Designing a minibinder against the locust cuticle protein SgAbd-4

The target, endocuticle structural glycoprotein SgAbd-4 from Schistocerca gregaria: QAPPDKVIPIISQNEVRNPDGSYQWNYETGNGIKADETGTLKKGSKPDEGDFIVAQGSFSYTGPDGTAYSVQYQADDENGFVPQGAHFPTPPPIPPAIQRALDYLATLPSTPEPRP

The starting binder, 92 residues long: GPEQAREARRAFVDAMEEAARRVPGLRGSARELIRIYRLARSARLRLNLMRFAAWLIQFLQASPSEAHQIIAVEFMRGATGFYRRQLDRELQ

Modelled complex:
């Protein structure tokens, strides 16, 4: 049976944050999870755009039988938090309601709504 | 238009609630991502959240093993932190 408390301890962790907002961190848990991420400052392409962070990283899990599973990702404000290279079963098609939502949202201007 | 916006929000909420039903460890992140979607001020953030929801639902519908579910909980926590930071920048 599963333990009544699902809190898993962090057995190691490191973090570096730089003045320009870039960073790197990693951690490992007692149940075999490892994670790492690097954030790199990217300057806006227009004179009035602020800087932003592009993150890259991975999560992995090694199970009790020694089998390892991993997912890699890239994250930025333009594309979101995007998984890559995952070792997952072949997925079914996107559900129609979600596909319609994706199609609709992709037609809208990216400019934030004005404040009320 | 307003009907499509309501339908998109419903689709996102439904996806997050489905994830929480299938994998209880996702409940906290699912609730926070719903909050982020409702507070988002740009279509870009909502589109990115919807793309994430599409991936998550496809993943869950492929009937992942317990091991894949464990890594998904951590991946979802990471994604939630990222989107919270993106929302914070929109609200500044």
């Amino acid at each position: 049976q599963a333990p009544p408390d699902k809190v898993i301890p962090i057995i190691s962790q490191n973090e570096v944050r730089n003045p320009d907002g870039s960073y790197q961190w990693n951690y490992e848990t007692g149940n075999g999870i490892k994670a790492d991420e690097t954030g790199t400052l990217k300057k806006g392409s227009k004179p009035d755009e602020g800087d932003f962070i592009v993150a890259q990283g991975s999560f992995s899990y090694t199970g009790p039988d020694g089998t390892a599973y991993s997912v890699q990702y890239q994250a930025d404000d333009e594309n979101g938090f995007v998984p890559q290279g995952a070792h997952f079963p072949t997925p079914p098609p996107i559900p129609p309601a979600i596909q319609r939502a994706l199609d609709y949202l992709a037609t809208l201007p990216s400019t934030p709504e004005p404040r009320p | 238009g307003p009907e499509q916006a309501r339908e998109a929000r419903r689709a996102f909420v439904d996806a997050m609630e489905e994830a929480a039903r299938r994998v209880p460890g996702l409940r906290g992140s699912a609730r926070e991502l719903i909050r982020i979607y409702r507070l988002a001020r740009s279509a870009r953030l909502r589109l990115n959240l919807m793309r994430f929801a599409a991936w998550l639902i496809q993943f869950l519908q492929a009937s992942p093993s317990e091991a894949h579910q464990i890594i998904a909980v951590e991946f979802m926590r990471g994604a939630t932190g990222f989107y919270r930071r993106q929302l914070d920048r929109e609200l500044q």

The site has three parts. The target's strands offer an aromatic surface, including Y27, F59, Y61, Y73 and F81, which binder helix 4 covers. A proline-rich target loop, H87 to P95, runs past binder helix 3. Beyond it, a target helix spanning A97 to A106 meets binder helices 1 and 3.

Nothing here is measured in a lab: both structures and outcomes are computed predictions. Each trial modifies the best design so far, called the reference.

1. Relative to the starting reference, changing V to A at position 73, E to Q at 74 and Y to F at 83 is predicted to slightly favor complex formation. All three lie in binder helix 4, where position 73 has no lasting target contact. Binder Q74 keeps the hydrogen bond to target Y27 and the packing on I33 and F59. Binder F83 still lies against target G80 and F81 but loses a hydrogen bond to the F81 backbone. Removing a charge beside nonpolar residues may help, though no change is tested alone. All three carry forward.

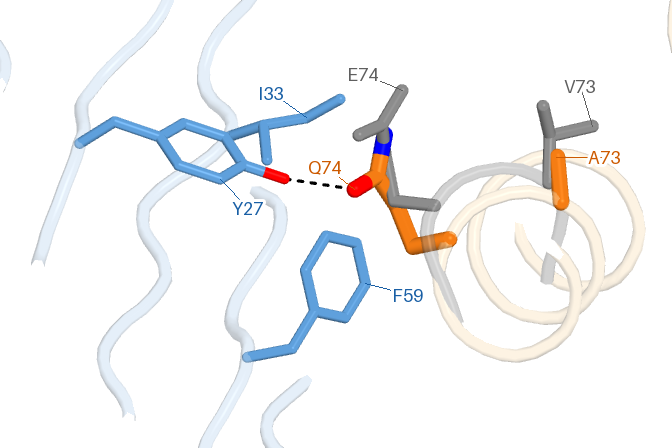
E to Q at position 74 and V to A at 73, with old side chains gray, new ones orange, and target Y27, I33 and F59 blue. Only one of the repeated predictions is pictured each time, with dashes for its possible hydrogen bonds; only those that persist from model to model count as bonds in the text.

2. The variant with G to W at position 1, I to F at 57 and F to N at 82 is predicted to bind more weakly than the reference. Binder position 1 loses its backbone hydrogen bond to target Y104, and position 57 loses target I98. Binder N82 gains a hydrogen bond to target E37 but gives up packing on D76 and G80. A small amide may be a poor substitute for a ring there, although any of the changes could be responsible. The reference stands.

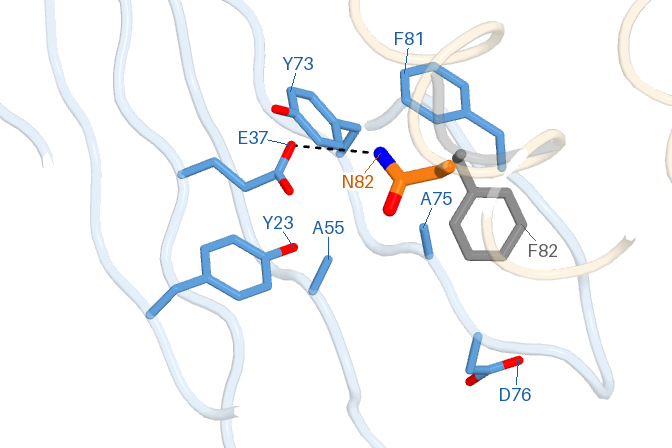
F to N at position 82, with target E37, A75, D76 and F81.

3. The variant with S to M at position 42, L to Y at 47 and A to V at 79 is one to drop, as its predicted binding is worse. Binder M42 adds target T111, Y47 adds target A106, and V79 stays on target F81. Nearby, however, binder R44 trades its hydrogen bonds to target E78 and S110 for other packing. The extra bulk may unsettle the start of helix 3.

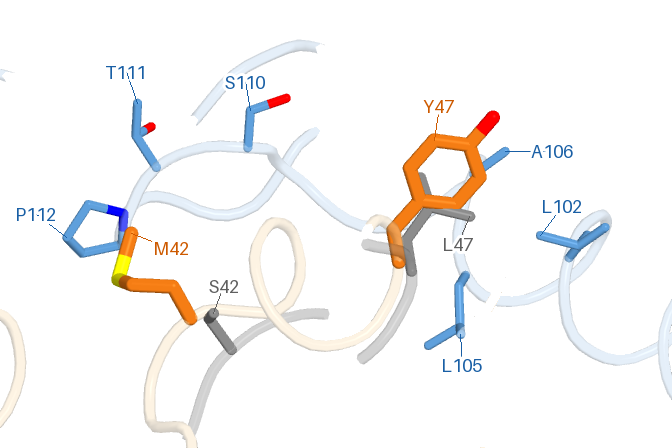
L to Y at position 47 and S to M at 42, with target L102, L105, A106, T111 and P112.

4. Changing Q to E at position 4, I to T at 70 and F to Y at 83 is neutral for predicted affinity. Binder E4 still rests on target Y104, and the smaller T70 still reaches target I33 and Y61. Binder Y83 restores the hydrogen bond to the target F81 backbone without a net gain, perhaps because a hydroxyl must give up water to make that bond. Nothing carries forward.

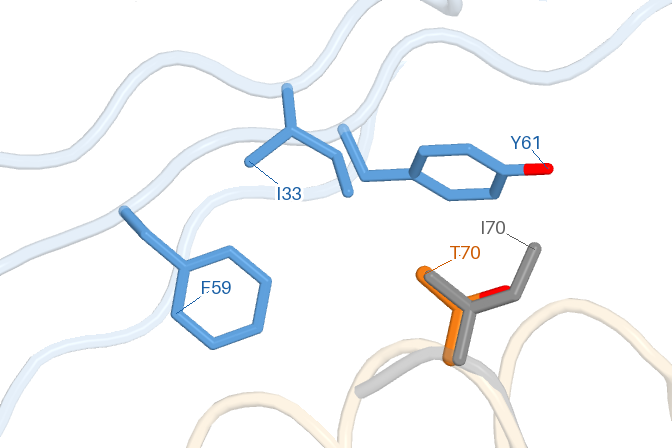
I to T at position 70, with target I33, F59 and Y61.

5. Relative to the reference, changing Q to E at position 4, A to D at 5 and I to S at 57 seems to leave modelled complex formation unaffected. In helix 1, binder D5 adds a hydrogen bond to target Y104. In helix 3, binder S57 keeps target P95 but no longer reaches I98. These effects may cancel, or each may be small. The reference stays.

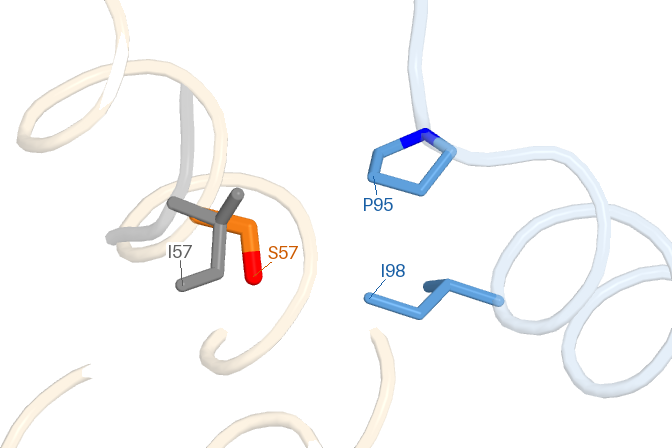
I to S at position 57, with target P95 and I98.

6. The variant with S to N at position 42, R to T at 51 and F to W at 82 is about equal to the reference in predicted binding. The larger ring of binder W82 reaches target I53 and A55 while losing G80. Meanwhile, binder N42 leaves target P112, and T51 only grazes target L102. There appears to be room for a large aromatic at 82, but this set is not kept.

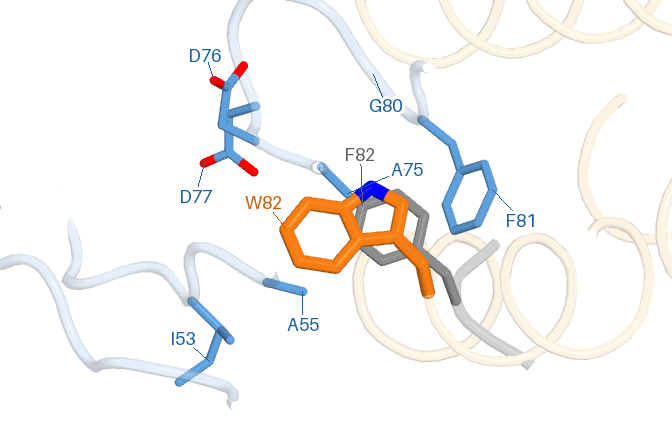
F to W at position 82, with target I53, A55, A75, D76 and F81.

7. The variant with A to L at position 5, I to W at 57 and I to M at 71 is a keeper, predicted to bind better. Binder L5 stays on target Y104, W57 keeps target P95 but loses I98, and M71 keeps target F59 and Y69 but loses V71. Elsewhere, binder H68 gains a hydrogen bond to the target H87 backbone. Tryptophan often stacks well on proline, but the changed residues gain no partners, so their contacts do not readily explain the improvement. This becomes the reference.

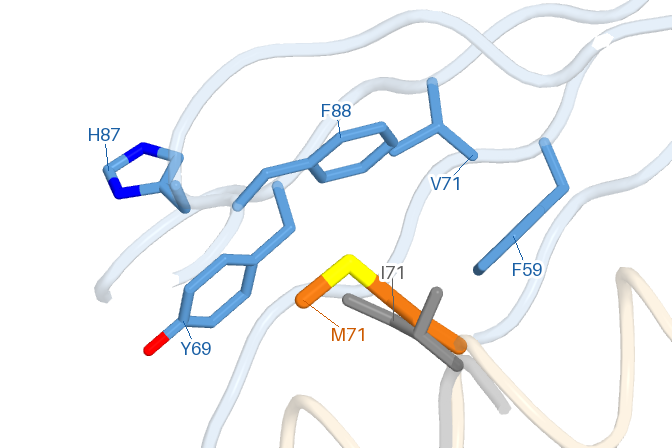
I to M at position 71, with target F59, Y69 and V71.

8. Changing Q to R at position 4, M to I at 71 and G to L at 78 has little effect on predicted affinity. Binder positions 4 and 71 keep their partners. Glycine at 78 hardly meets the target, whereas leucine reaches target W25, F59, Y73 and F81. That looks like a good hydrophobic fit, but binder R44 loses its hydrogen bonds to target E78 and S110, possibly offsetting it. The reference is unchanged.

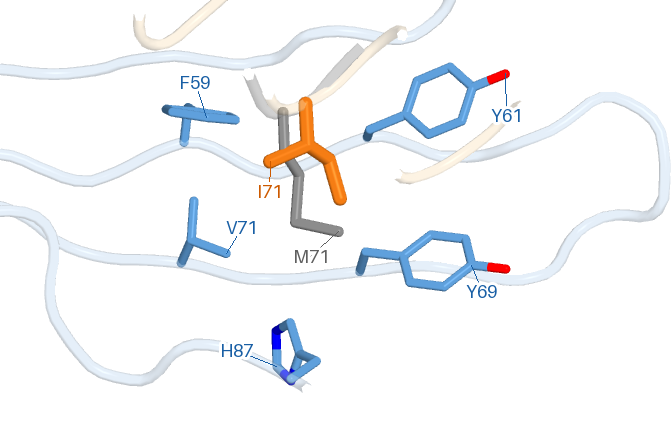
M to I at position 71, with target F59, Y61 and Y69.

9. Relative to the reference, changing F to Y at position 59, M to I at 71 and G to L at 78 is predicted to favor complex formation. Binder Y59, in helix 3, keeps target F88 and P89 and adds both packing and a hydrogen bond with H87. Binder L78 again sits among the target's aromatics, and I71 adds target Y61. This design differs from trial 8 only in having Y at 59 and Q at 4, so the new hydroxyl, the absence of R4, or both may matter. All three changes carry forward.

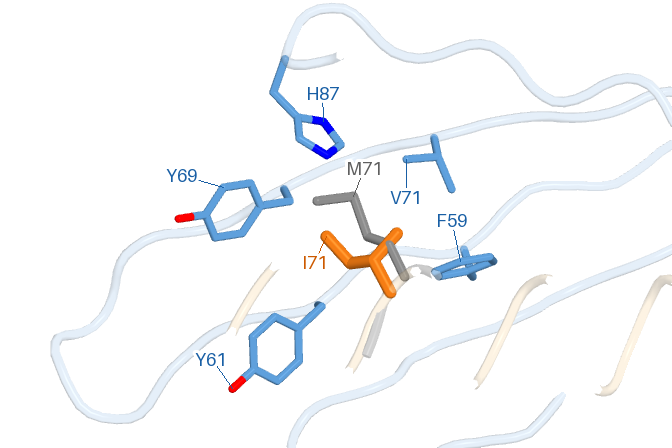
M to I at position 71, with target F59, Y61, Y69 and H87.

10. The variant with A to L at position 54, H to F at 68 and F to Y at 75 is expected to bind much like the reference. Binder L54 adds target I98, and F68 settles against target H87 and P89. Binder Y75 gains a hydrogen bond to the target F81 backbone but loses F88. Binder N48 and R51 each lose a hydrogen bond to the target backbone, which may balance the gains. The set is not kept.

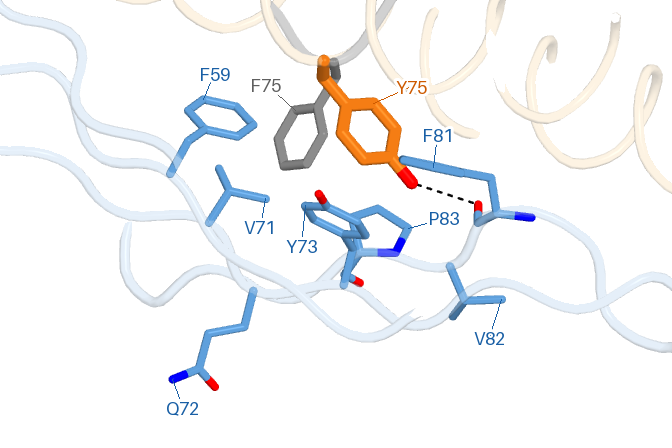
F to Y at position 75, with target F59, V71, Y73, F81 and P83.

11. The variant with G to A at position 25, Q to L at 74 and F to T at 75 brings no predicted gain or loss. Binder position 25 makes no lasting contact, and L74 keeps its packing but cannot hydrogen bond to target Y27. Binder F75 spans target F59, V71, Y73, F81, P83 and F88, whereas threonine retains only P83. The contacts do not explain why so much packing can go at so little cost. The reference stays.

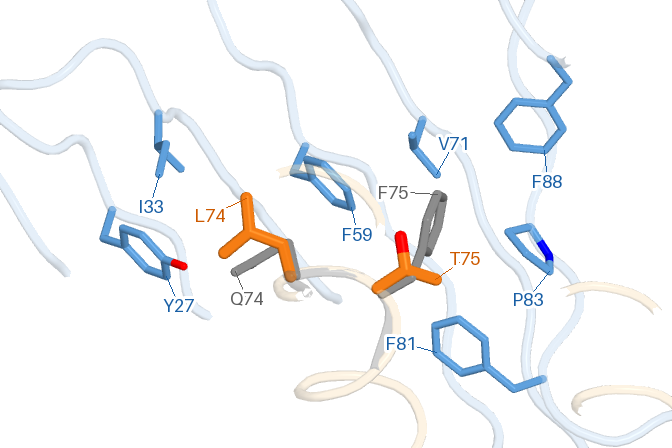
F to T at position 75 and Q to L at 74, with target Y27, I33, F59, F81 and P83.

12. Changing A to I at position 11, A to Y at 54 and I to W at 70 reduces predicted affinity. Each larger residue finds more of the target: position 11 adds I98 and A101, position 54 adds I98, and position 70 adds F59. Yet binder A8 loses target A101, and binder M50 loses target I98. Crowding along the target helix may displace existing packing, although W70 could also contribute. These changes are discarded.

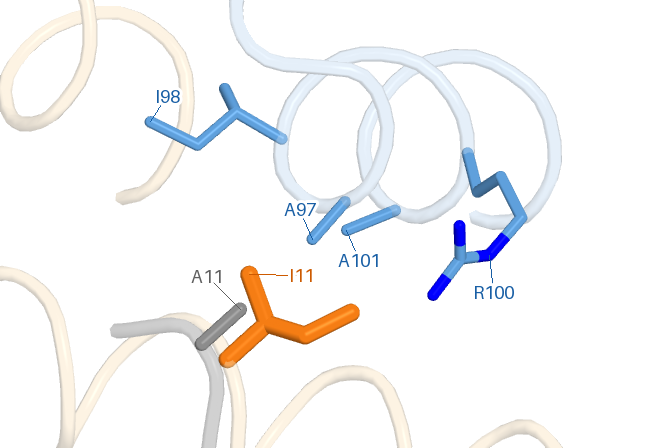
A to I at position 11, with target A97, I98 and A101.

13. Relative to the reference, changing W to I at position 57, Y to F at 59 and F to Q at 75 is predicted to disfavor complex formation. Binder I57 regains target I98 but loses P92 and P93, and binder F59 loses target H87. Binder Q75 retains only target F59 and P83. Since a polar residue at 75 is tolerated in trial 11, a poorer hold on the proline-rich loop is a plausible cause, though glutamine may carry its own cost. The reference stands.

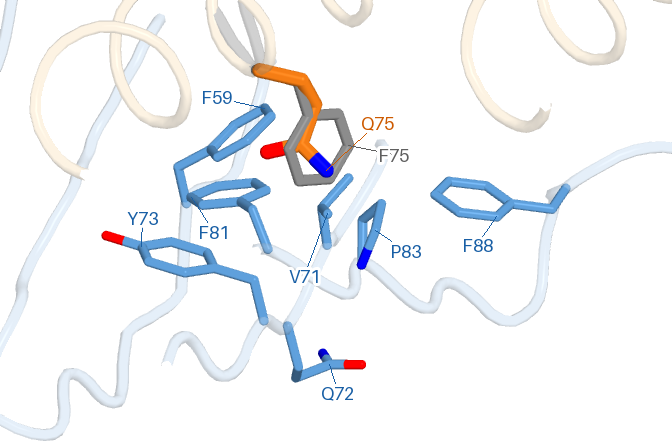
F to Q at position 75, with target F59, Y73, F81, P83 and F88.

14. The variant with M to L at position 50, Q to E at 61 and F to T at 75 is about the same as the reference in predicted binding. Binder L50 loses target I98 but holds A101, L102 and L105, while binder E61 shifts from target P89 to P92. Binder T75 again touches only target P83, further suggesting that the ring at 75 is dispensable in this background. None of these changes is kept.

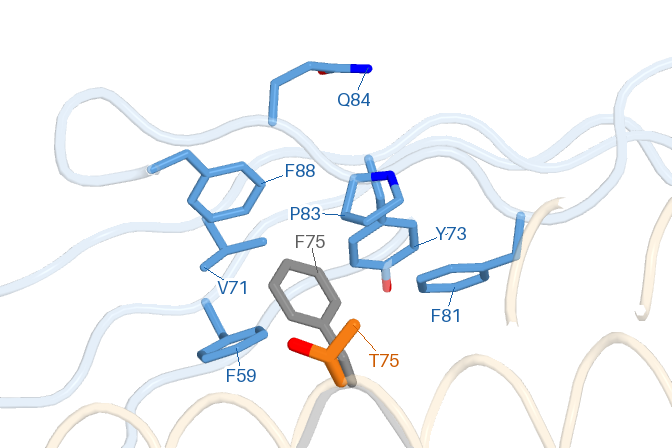
F to T at position 75, with target F59, V71, Y73, F81 and P83.

The best design comes from trial 9 and is predicted to bind far better than the start, with a confidently modelled interface. Its new residues are L5, W57, Y59, A73, Q74, L78 and F83.

Its sequence: GPEQLREARRAFVDAMEEAARRVPGLRGSARELIRIYRLARSARLRLNLMRFAAWLWQYLQASPSEAHQIIAAQFMRLATGFFRRQLDRELQ

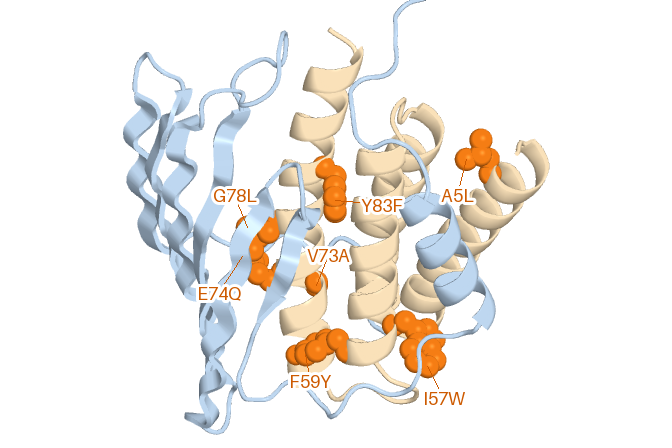
The final complex, with the target pale blue, the binder pale orange, and side chains that differ from the start as orange spheres.

Because every change is made alongside others, what this target wants at any one position is an inference. Along the target's proline-rich loop, the predictions favor aromatics on binder helix 3: W57 against target P92, P93 and P95, and Y59 hydrogen bonded to target H87. Aromatic character alone is no guarantee, since F at 57 appears in a poorer variant.

Over the target's strands, the predictions favor a largely nonpolar face on binder helix 4, with aliphatic residues at 70, 71 and 78, an uncharged residue at 74, and rings at 82 and 83. Position 75 tolerates F, Y or T despite its broad contacts. Against the target helix, the favored design places the binder's nonpolar L5, L47 and M50 alongside small alanines at 8, 11 and 54.

The predictions disfavor the combinations that add bulk at binder positions 42, 47 and 79 or at 11, 54 and 70, as well as those that put asparagine at 82 or remove W57 and Y59 together. A side chain that touches more of this target does not necessarily improve predicted binding, especially when its neighbors lose their own contacts.